The nanobody covers a surface of a KTSC domain-containing protein from Bacillota that is built from strands and their adjoining loops. Phenylalanines give it a hydrophobic patch, flanked by exposed backbone groups and several lysines. The structures here are computed rather than measured, so every effect on binding should be read as a prediction.

Target sequence: MKKIIGNLLYDTEKAEKIYSYRSKRKTGSFGAVNFYSWFDIDVYKTKKDNYFIYGCPSDEYKYSLKPFIEEFSEPEFKEILKKIDPDRYTEFGFDDIEEA

Starting nanobody, numbered sequentially rather than by an antibody scheme: QWQLVESGGGLVQAGGSLRLSCTASGFTLSNLPVGWYRQTAGNEREWVALILFGDSIKYADSVKGRFTISRDNAKNTVYLQMNSLKPEDTAVYYCTAPASTEWGIYKNYWGQGTPVTVSS

Folding the sequences together gives this model.
Amino acid sequence: MKKIIGNLLYDTEKAEKIYSYRSKRKTGSFGAVNFYSWFDIDVYKTKKDNYFIYGCPSDEYKYSLKPFIEEFSEPEFKEILKKIDPDRYTEFGFDDIEEA
Amino acid sequence: QWQLVESGGGLVQAGGSLRLSCTASGFTLSNLPVGWYRQTAGNEREWVALILFGDSIKYADSVKGRFTISRDNAKNTVYLQMNSLKPEDTAVYYCTAPASTEWGIYKNYWGQGTPVTVSS
Repeated sequence: MKKIIGNLLYDTEKAEKIYSYRSKRKTGSFGAVNFYSWFDIDVYKTKKDNYFIYGCPSDEYKYSLKPFIEEFSEPEFKEILKKIDPDRYTEFGFDDIEEA
Repeated sequence: QWQLVESGGGLVQAGGSLRLSCTASGFTLSNLPVGWYRQTAGNEREWVALILFGDSIKYADSVKGRFTISRDNAKNTVYLQMNSLKPEDTAVYYCTAPASTEWGIYKNYWGQGTPVTVSS
């Protein structure tokens, strides 16, 4: 999958998939009613060390949502790892955690 | 080309009935949320009746028991049956439905609206 954001081409076929996780994201609203859907999120890292995500809907309403590519960052990836997979944080080369 | 077209508005006496239609072209309304909103001059659009994912239905308190939203997938159409109309129901009525974007979110598309006038 490919997407141009600004002047940058993001291409899942030319980047390395480094992580995958499942996330519940707000997808829209009518009136005071918010809609949420589950997405399977793949985190990619380019050869230039830029991050992006590819999201694909994975719940019962998924057929009416398109997959997406979205810019991502190393700080955002660190926050995801701290939250959902802290035991693997150092496997990605991150060494900025201290014991309390 | 994606469009929503409302029809069925007009002039009616208080206590009367109208049936509004919202027909989509270029895309399918089946299983999508659809909302009816109305707008009076100088005010924001307010929701009136919603059909949501899983066909859950909500009505604004001001129209409960008088208005009924329904769906006909074969005609790609959503209806608003309006009974026991009051002068306060005078507004331009709009339908809206979400369309998927390349950002993993829905963006609401709107029809052009159909005017309803309820005379005393």

At the start, the binder's CDR1 and CDR2 lie mainly over target Phe30, Val33 and Phe35. CDR3 reaches from target Phe30 across Thr27 and the Ser64 to Lys66 loop, as far as Lys3 and Ile5. Each variant is made from the current lead and compared with it, beginning with this design.

Changing Ser100 to Val in CDR3 gives a variant that ranks far lower. The serine rests against target Leu65 and hydrogen bonds to the backbone of Lys66. Valine is bulkier and has no hydroxyl, either of which could matter beside this loop, but the variant has no reliable modeled pose to inspect. Ser100 stays.

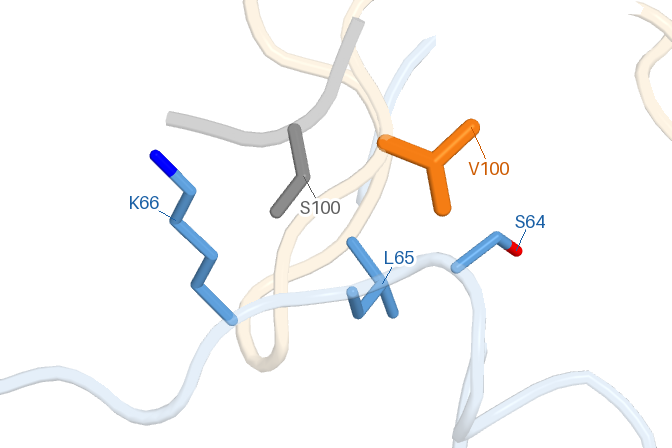
Ser100 to Val, overlaid on the earlier pose, with the old side chain gray, the new one orange, and target Ser64, Leu65 and Lys66 blue. Throughout, dashed lines are the polar contacts of just the one model drawn; the discussion ignores those that don't recur across predictions.

Ile105 to Thr, also in CDR3, ranks higher and becomes the current lead. Both side chains lie against target Thr27, so that contact alone does not explain the gain. Threonine keeps the branched shape of isoleucine while being smaller and more polar, which may suit a polar neighbor better.

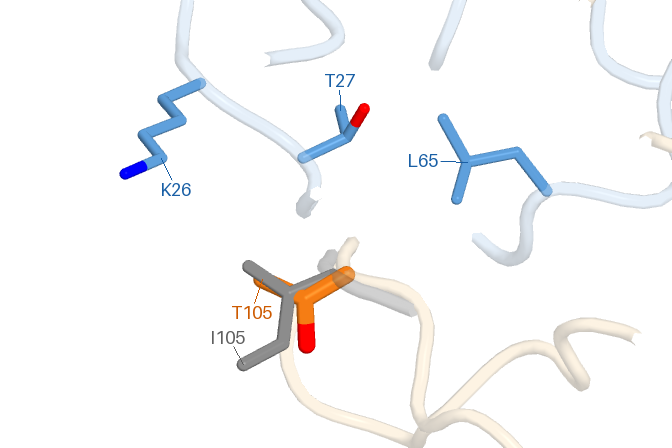
Ile105 to Thr, beside target Lys26, Thr27 and Leu65.

With Ser100 changed to Arg, the design ranks far lower. In the current lead, the serine hydrogen bonds to the backbone of target Ser64 and touches Lys66. The arginine variant cannot be placed with confidence. A long side chain probably does not fit where a short one approaches the target backbone so closely.

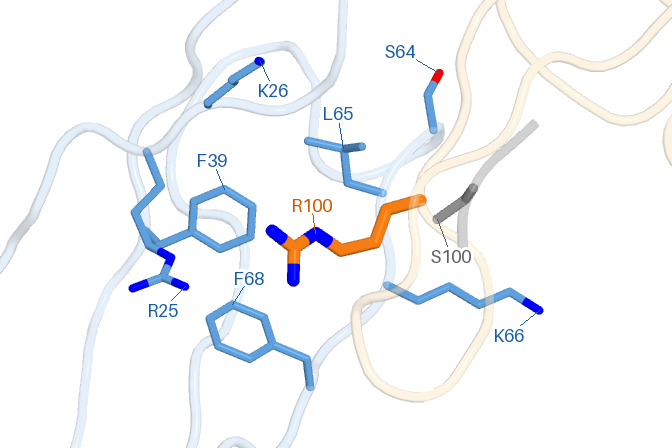
Ser100 to Arg, among target residues including Arg25, Ser64, Leu65 and Lys66.

In CDR2, Phe53 to Tyr ranks far lower. The phenylalanine sits against the rings of target Phe35 and Tyr63, while the variant yields no dependable complex. The only chemical difference is a hydroxyl at the ring tip, which suggests that this aromatic site lacks either room or a hydrogen bond partner for it.

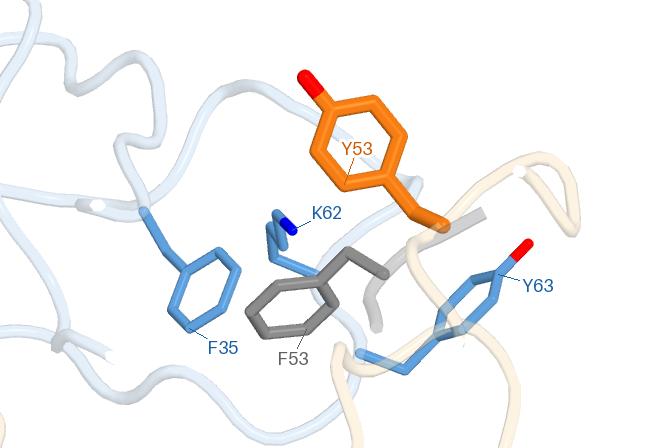
Phe53 to Tyr, with target Phe35, Lys62 and Tyr63.

The variant carrying Ser100 to Leu ranks far lower. Leucine's side chain cannot reproduce the serine's hydrogen bond to the backbone of target Ser64, and no convincing pose emerges. Although target Leu65 is nearby, extra hydrophobic bulk appears to be a poor trade for a small polar group.

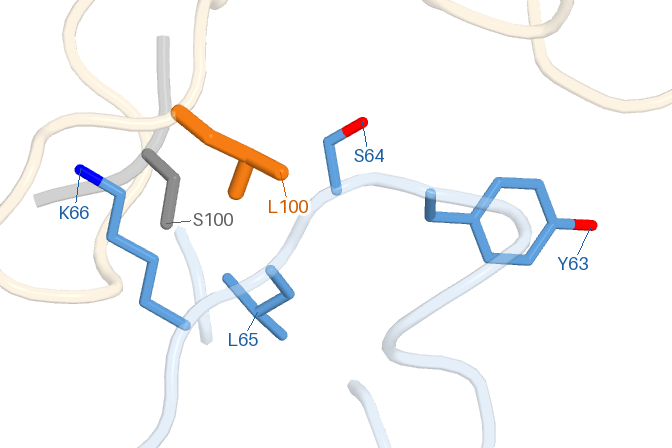
Ser100 to Leu, laid onto the earlier pose beside target Tyr63, Ser64, Leu65 and Lys66.

Thr105 to Pro in CDR3 ranks far lower, so the threonine is kept. It contacts target Thr27 in the current lead, whereas the variant's placement is uncertain. Proline restricts the backbone and removes its amide hydrogen. This could distort the stretch where the next binder residue, Tyr106, pairs its backbone with that of target Thr27.

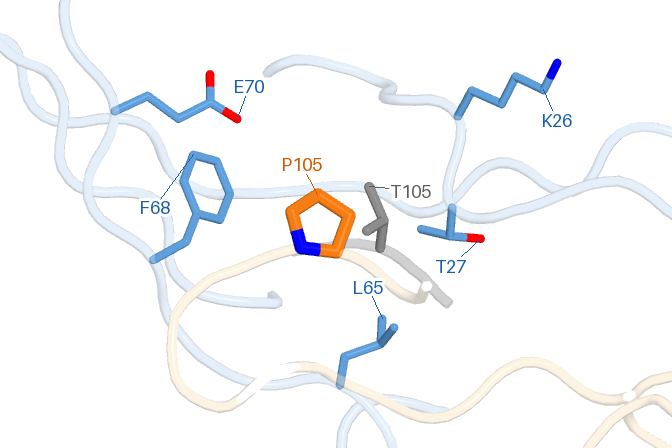
Thr105 to Pro, near target Lys26, Thr27, Leu65 and Phe68.

Changing Ser100 to Gln leaves the design ranked far lower. Glutamine can form hydrogen bonds, yet no trustworthy arrangement replaces the serine's bond to the target Ser64 backbone. Polarity alone seems insufficient here, perhaps because glutamine carries its polar group too far from the main chain.

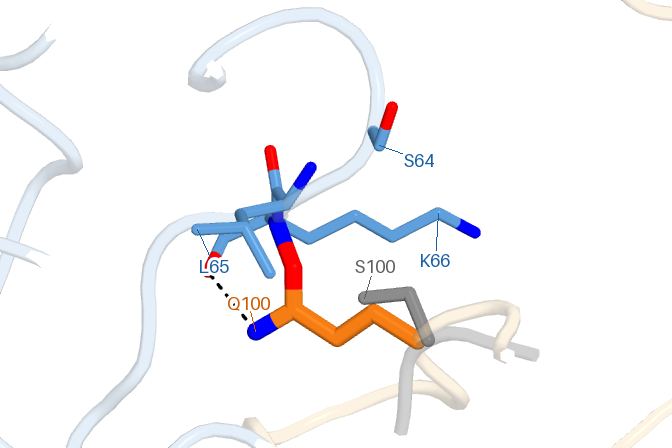
Ser100 to Gln, next to target Ser64, Leu65 and Lys66.

In CDR1, Asn31 to Glu ranks about the same. The old and new side chains both lean on target Tyr63, and the added negative charge gains no salt bridge. The contact seems tolerant of this difference in length and charge. The current lead keeps Asn31.

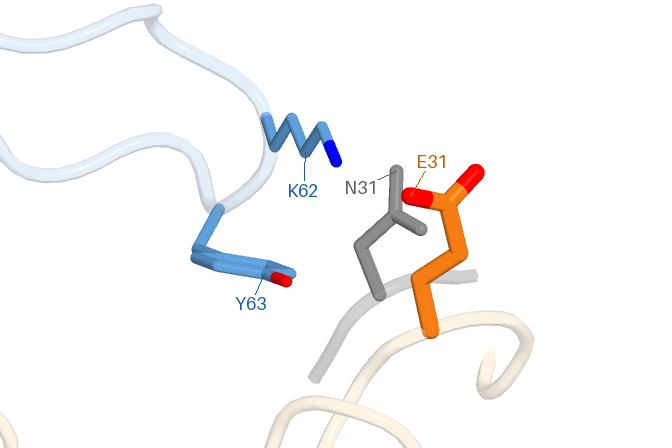
Asn31 to Glu, with target Lys62 and Tyr63.

Gly104 to Met, in the middle of CDR3, ranks far lower. The glycine only grazes target Thr27, Phe39, Leu65, Lys66 and Phe68, which might look like a pocket waiting to be filled. The methionine variant, however, finds no well-defined position on the target. The space may be too tight for it, or the loop may need a backbone shape that glycine adopts more easily.

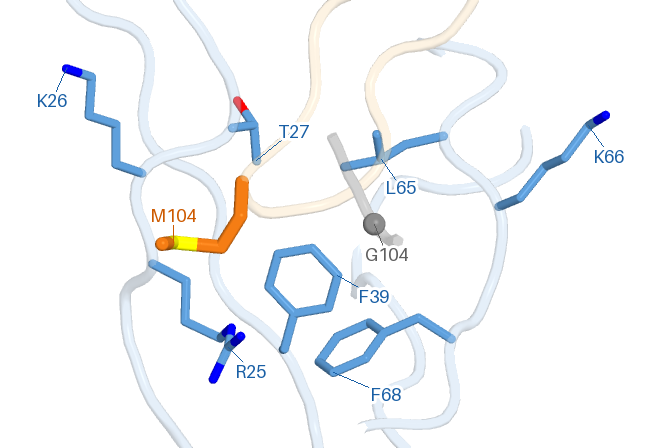
Gly104 to Met, overlaid on the earlier pose among target residues including Thr27, Phe39, Leu65, Lys66 and Phe68.

Toward the end of CDR3, changing Asn108 to His makes the design rank far lower. Like asparagine, histidine hydrogen bonds to the backbone of target Ser29 and touches Phe30, so the local contacts do not explain the drop. Elsewhere, binder Ser100 gains contact with target Leu65, but target Tyr63 loses both its packing with binder Phe53 and its backbone hydrogen bond with binder Tyr106. The bulkier ring may shift how the nanobody sits.

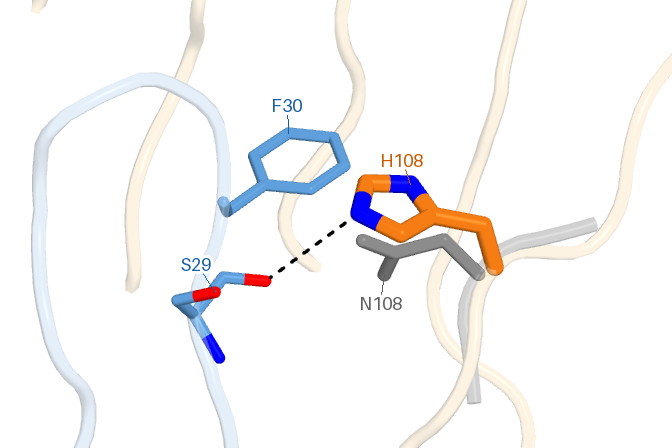
Asn108 to His, beside target Ser29 and Phe30.

Val34 to Ala in CDR1 ranks higher and joins Thr105 in the current lead. Either residue makes only glancing contact with target Phe30, leaving no direct explanation for the gain. One possibility is that the smaller side chain alters packing within the nanobody and helps the neighboring loops settle on the target.

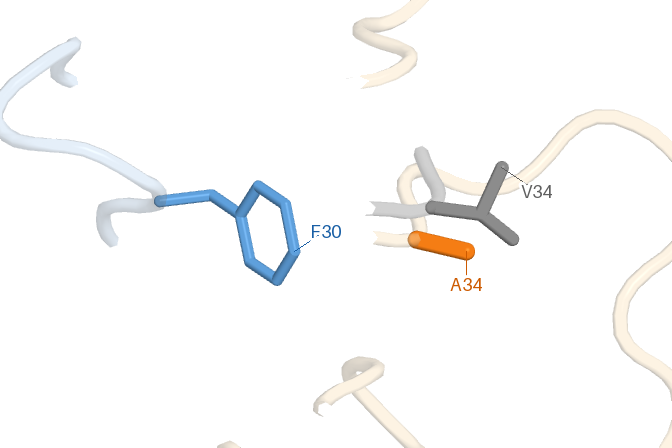
Val34 to Ala, with target Phe30.

The CDR3 change Thr105 to Gln ranks lower. Glutamine preserves the contact with target Thr27 and adds a hydrogen bond to the backbone of Lys26. Binder Ser100 also picks up contact with target Leu65 and a hydrogen bond to the Lys66 backbone. These additions do not account for the result, and the cost of ordering a longer, flexible side chain may outweigh them. Thr105 remains.

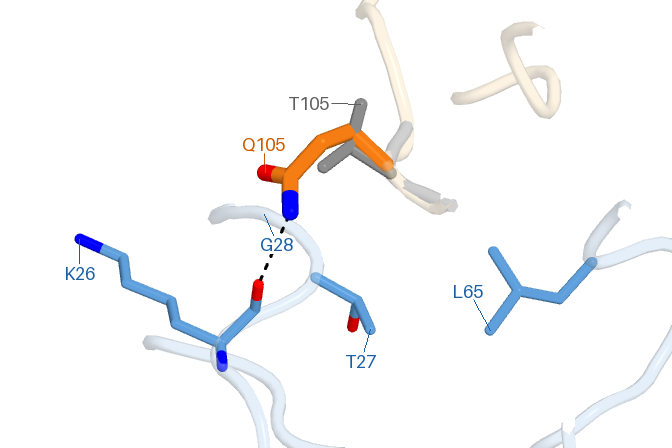
Thr105 to Gln, alongside target Lys26, Thr27, Gly28 and Leu65.

Ser100 to Arg, now made with Ala34 in place, ranks far lower. The serine still hydrogen bonds to the backbone of target Ser64 in the current lead, and the arginine variant again lacks a credible pose. The change in CDR1 apparently does nothing to make room for a large residue here.

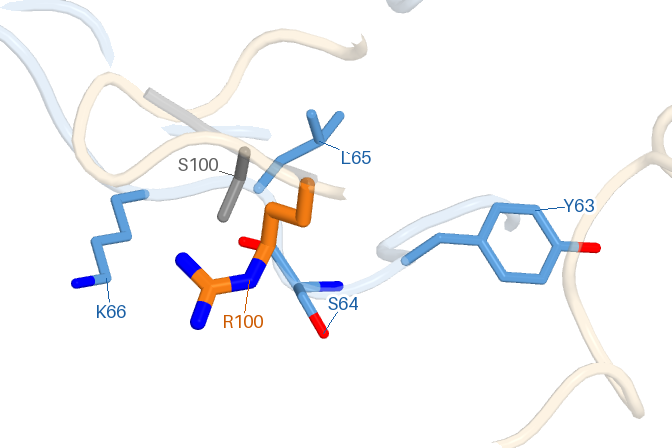
Ser100 to Arg, with target Tyr63, Ser64, Leu65 and Lys66.

Changing Trp103 to Asp in CDR3 leaves the ranking essentially unchanged. Tryptophan lies across target Lys3 and Ile5. Aspartate instead forms a salt bridge with Lys3, while the backbone of binder Glu102 loses its hydrogen bond to that lysine. Charge pairing seems to compensate roughly for the lost interactions, and the current lead retains Trp103.

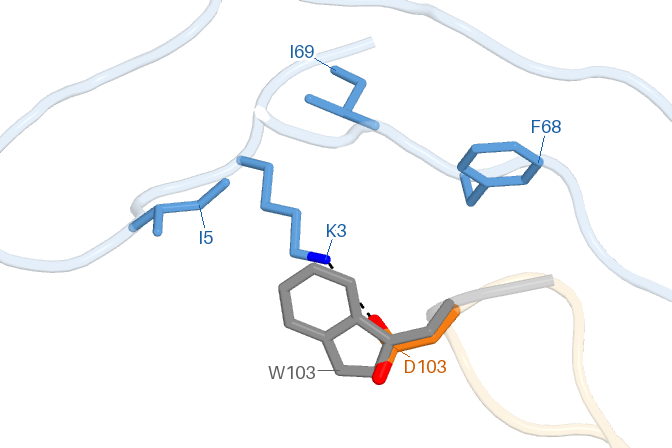
Trp103 to Asp, near target Lys3, Ile5, Phe68 and Ile69.

At the base of CDR3, Ala97 to Val ranks about level with the current lead. Both residues just brush target Phe30. In the variant, binder framework residue Trp47 comes against target Gly31 and Ala32, and binder Leu52 against target Val33. The wider contact brings no clear predicted benefit, and the change is not carried forward.

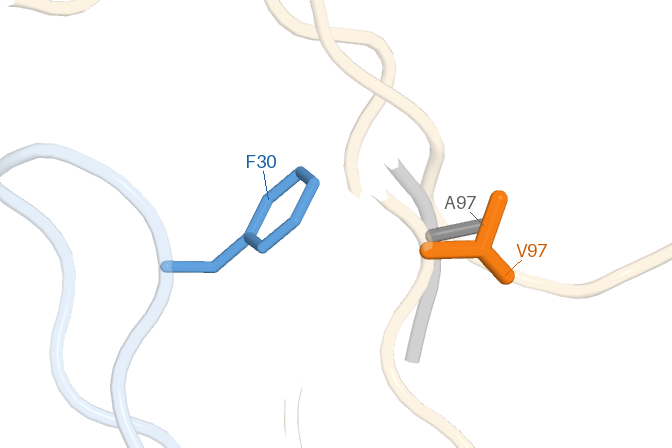
Ala97 to Val, beside target Phe30.

The design with Tyr106 changed to Asn in CDR3 ranks far lower. The tyrosine pairs backbone to backbone with target Thr27, rests on Thr27 and Leu65, and hydrogen bonds to the backbone of Tyr63. No reliable pose is found with asparagine. It could in principle keep the backbone pairing, so the loss of the ring and its long reach is the likelier cause.

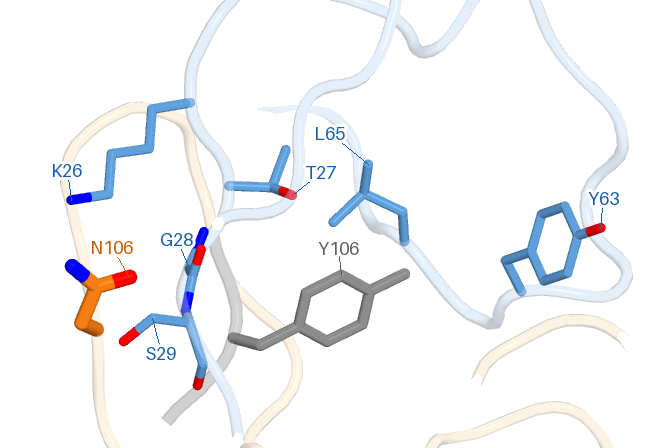
Tyr106 to Asn, laid onto the earlier pose with target residues including Thr27, Ser29, Tyr63 and Leu65.

In CDR2, Leu50 to Met ranks about the same. Each side chain presses against target Phe30, suggesting that either medium-sized hydrophobic residue can cover this part of the ring. Leu50 stays.

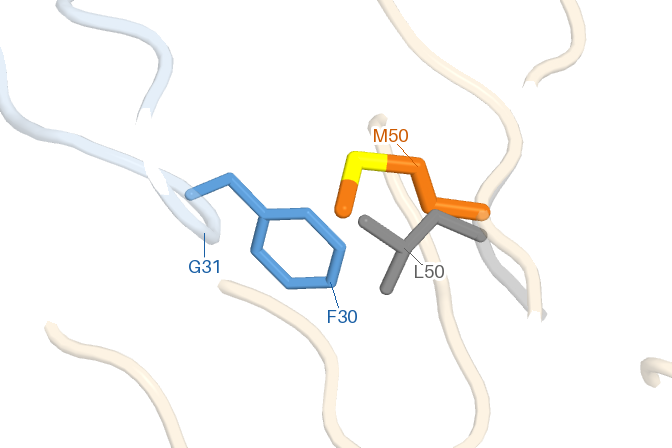
Leu50 to Met, next to target Phe30 and Gly31.

The best design overall carries Ile105 to Thr and Val34 to Ala. It ranks far higher than the start, and its interface is predicted with moderate confidence.

Final sequence: QWQLVESGGGLVQAGGSLRLSCTASGFTLSNLPAGWYRQTAGNEREWVALILFGDSIKYADSVKGRFTISRDNAKNTVYLQMNSLKPEDTAVYYCTAPASTEWGTYKNYWGQGTPVTVSS

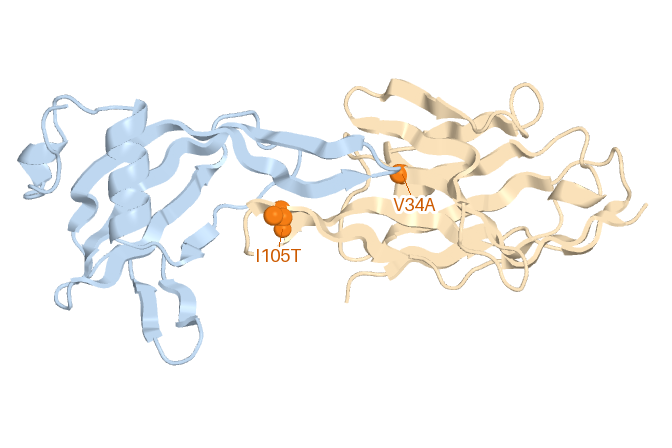
The final complex, with the target pale blue, the binder pale orange, and the changed side chains Ala34 and Thr105 as orange spheres.

The predictions favor a binder that covers the target's aromatic residues while fitting CDR3 closely against its exposed backbone. Binder Pro33, Leu50, Thr96 and Pro98 surround target Phe30, and binder Phe53 meets target Phe35 and Tyr63, where a plain ring is strongly preferred to tyrosine. In CDR3, the favored residues are a small serine at 100 for the target Ser64 backbone, glycine at 104, tyrosine at 106 to span target Thr27, Leu65 and Tyr63, and asparagine at 108 for the target Ser29 backbone. A compact, polar threonine at binder position 105 and a small alanine at 34 each raise the ranking, though neither gains a new partner on the target.

There is more freedom at binder positions 31, 50, 97 and 103, which accept Glu, Met, Val and Asp respectively with little predicted effect. The changes to avoid are larger side chains at 100, methionine at 104, proline or glutamine at 105, a short amide in place of the ring at 106, histidine at 108 and an added hydroxyl at 53. On this surface, the predictions favor side chains that fit the available space over those that simply add bulk or contacts.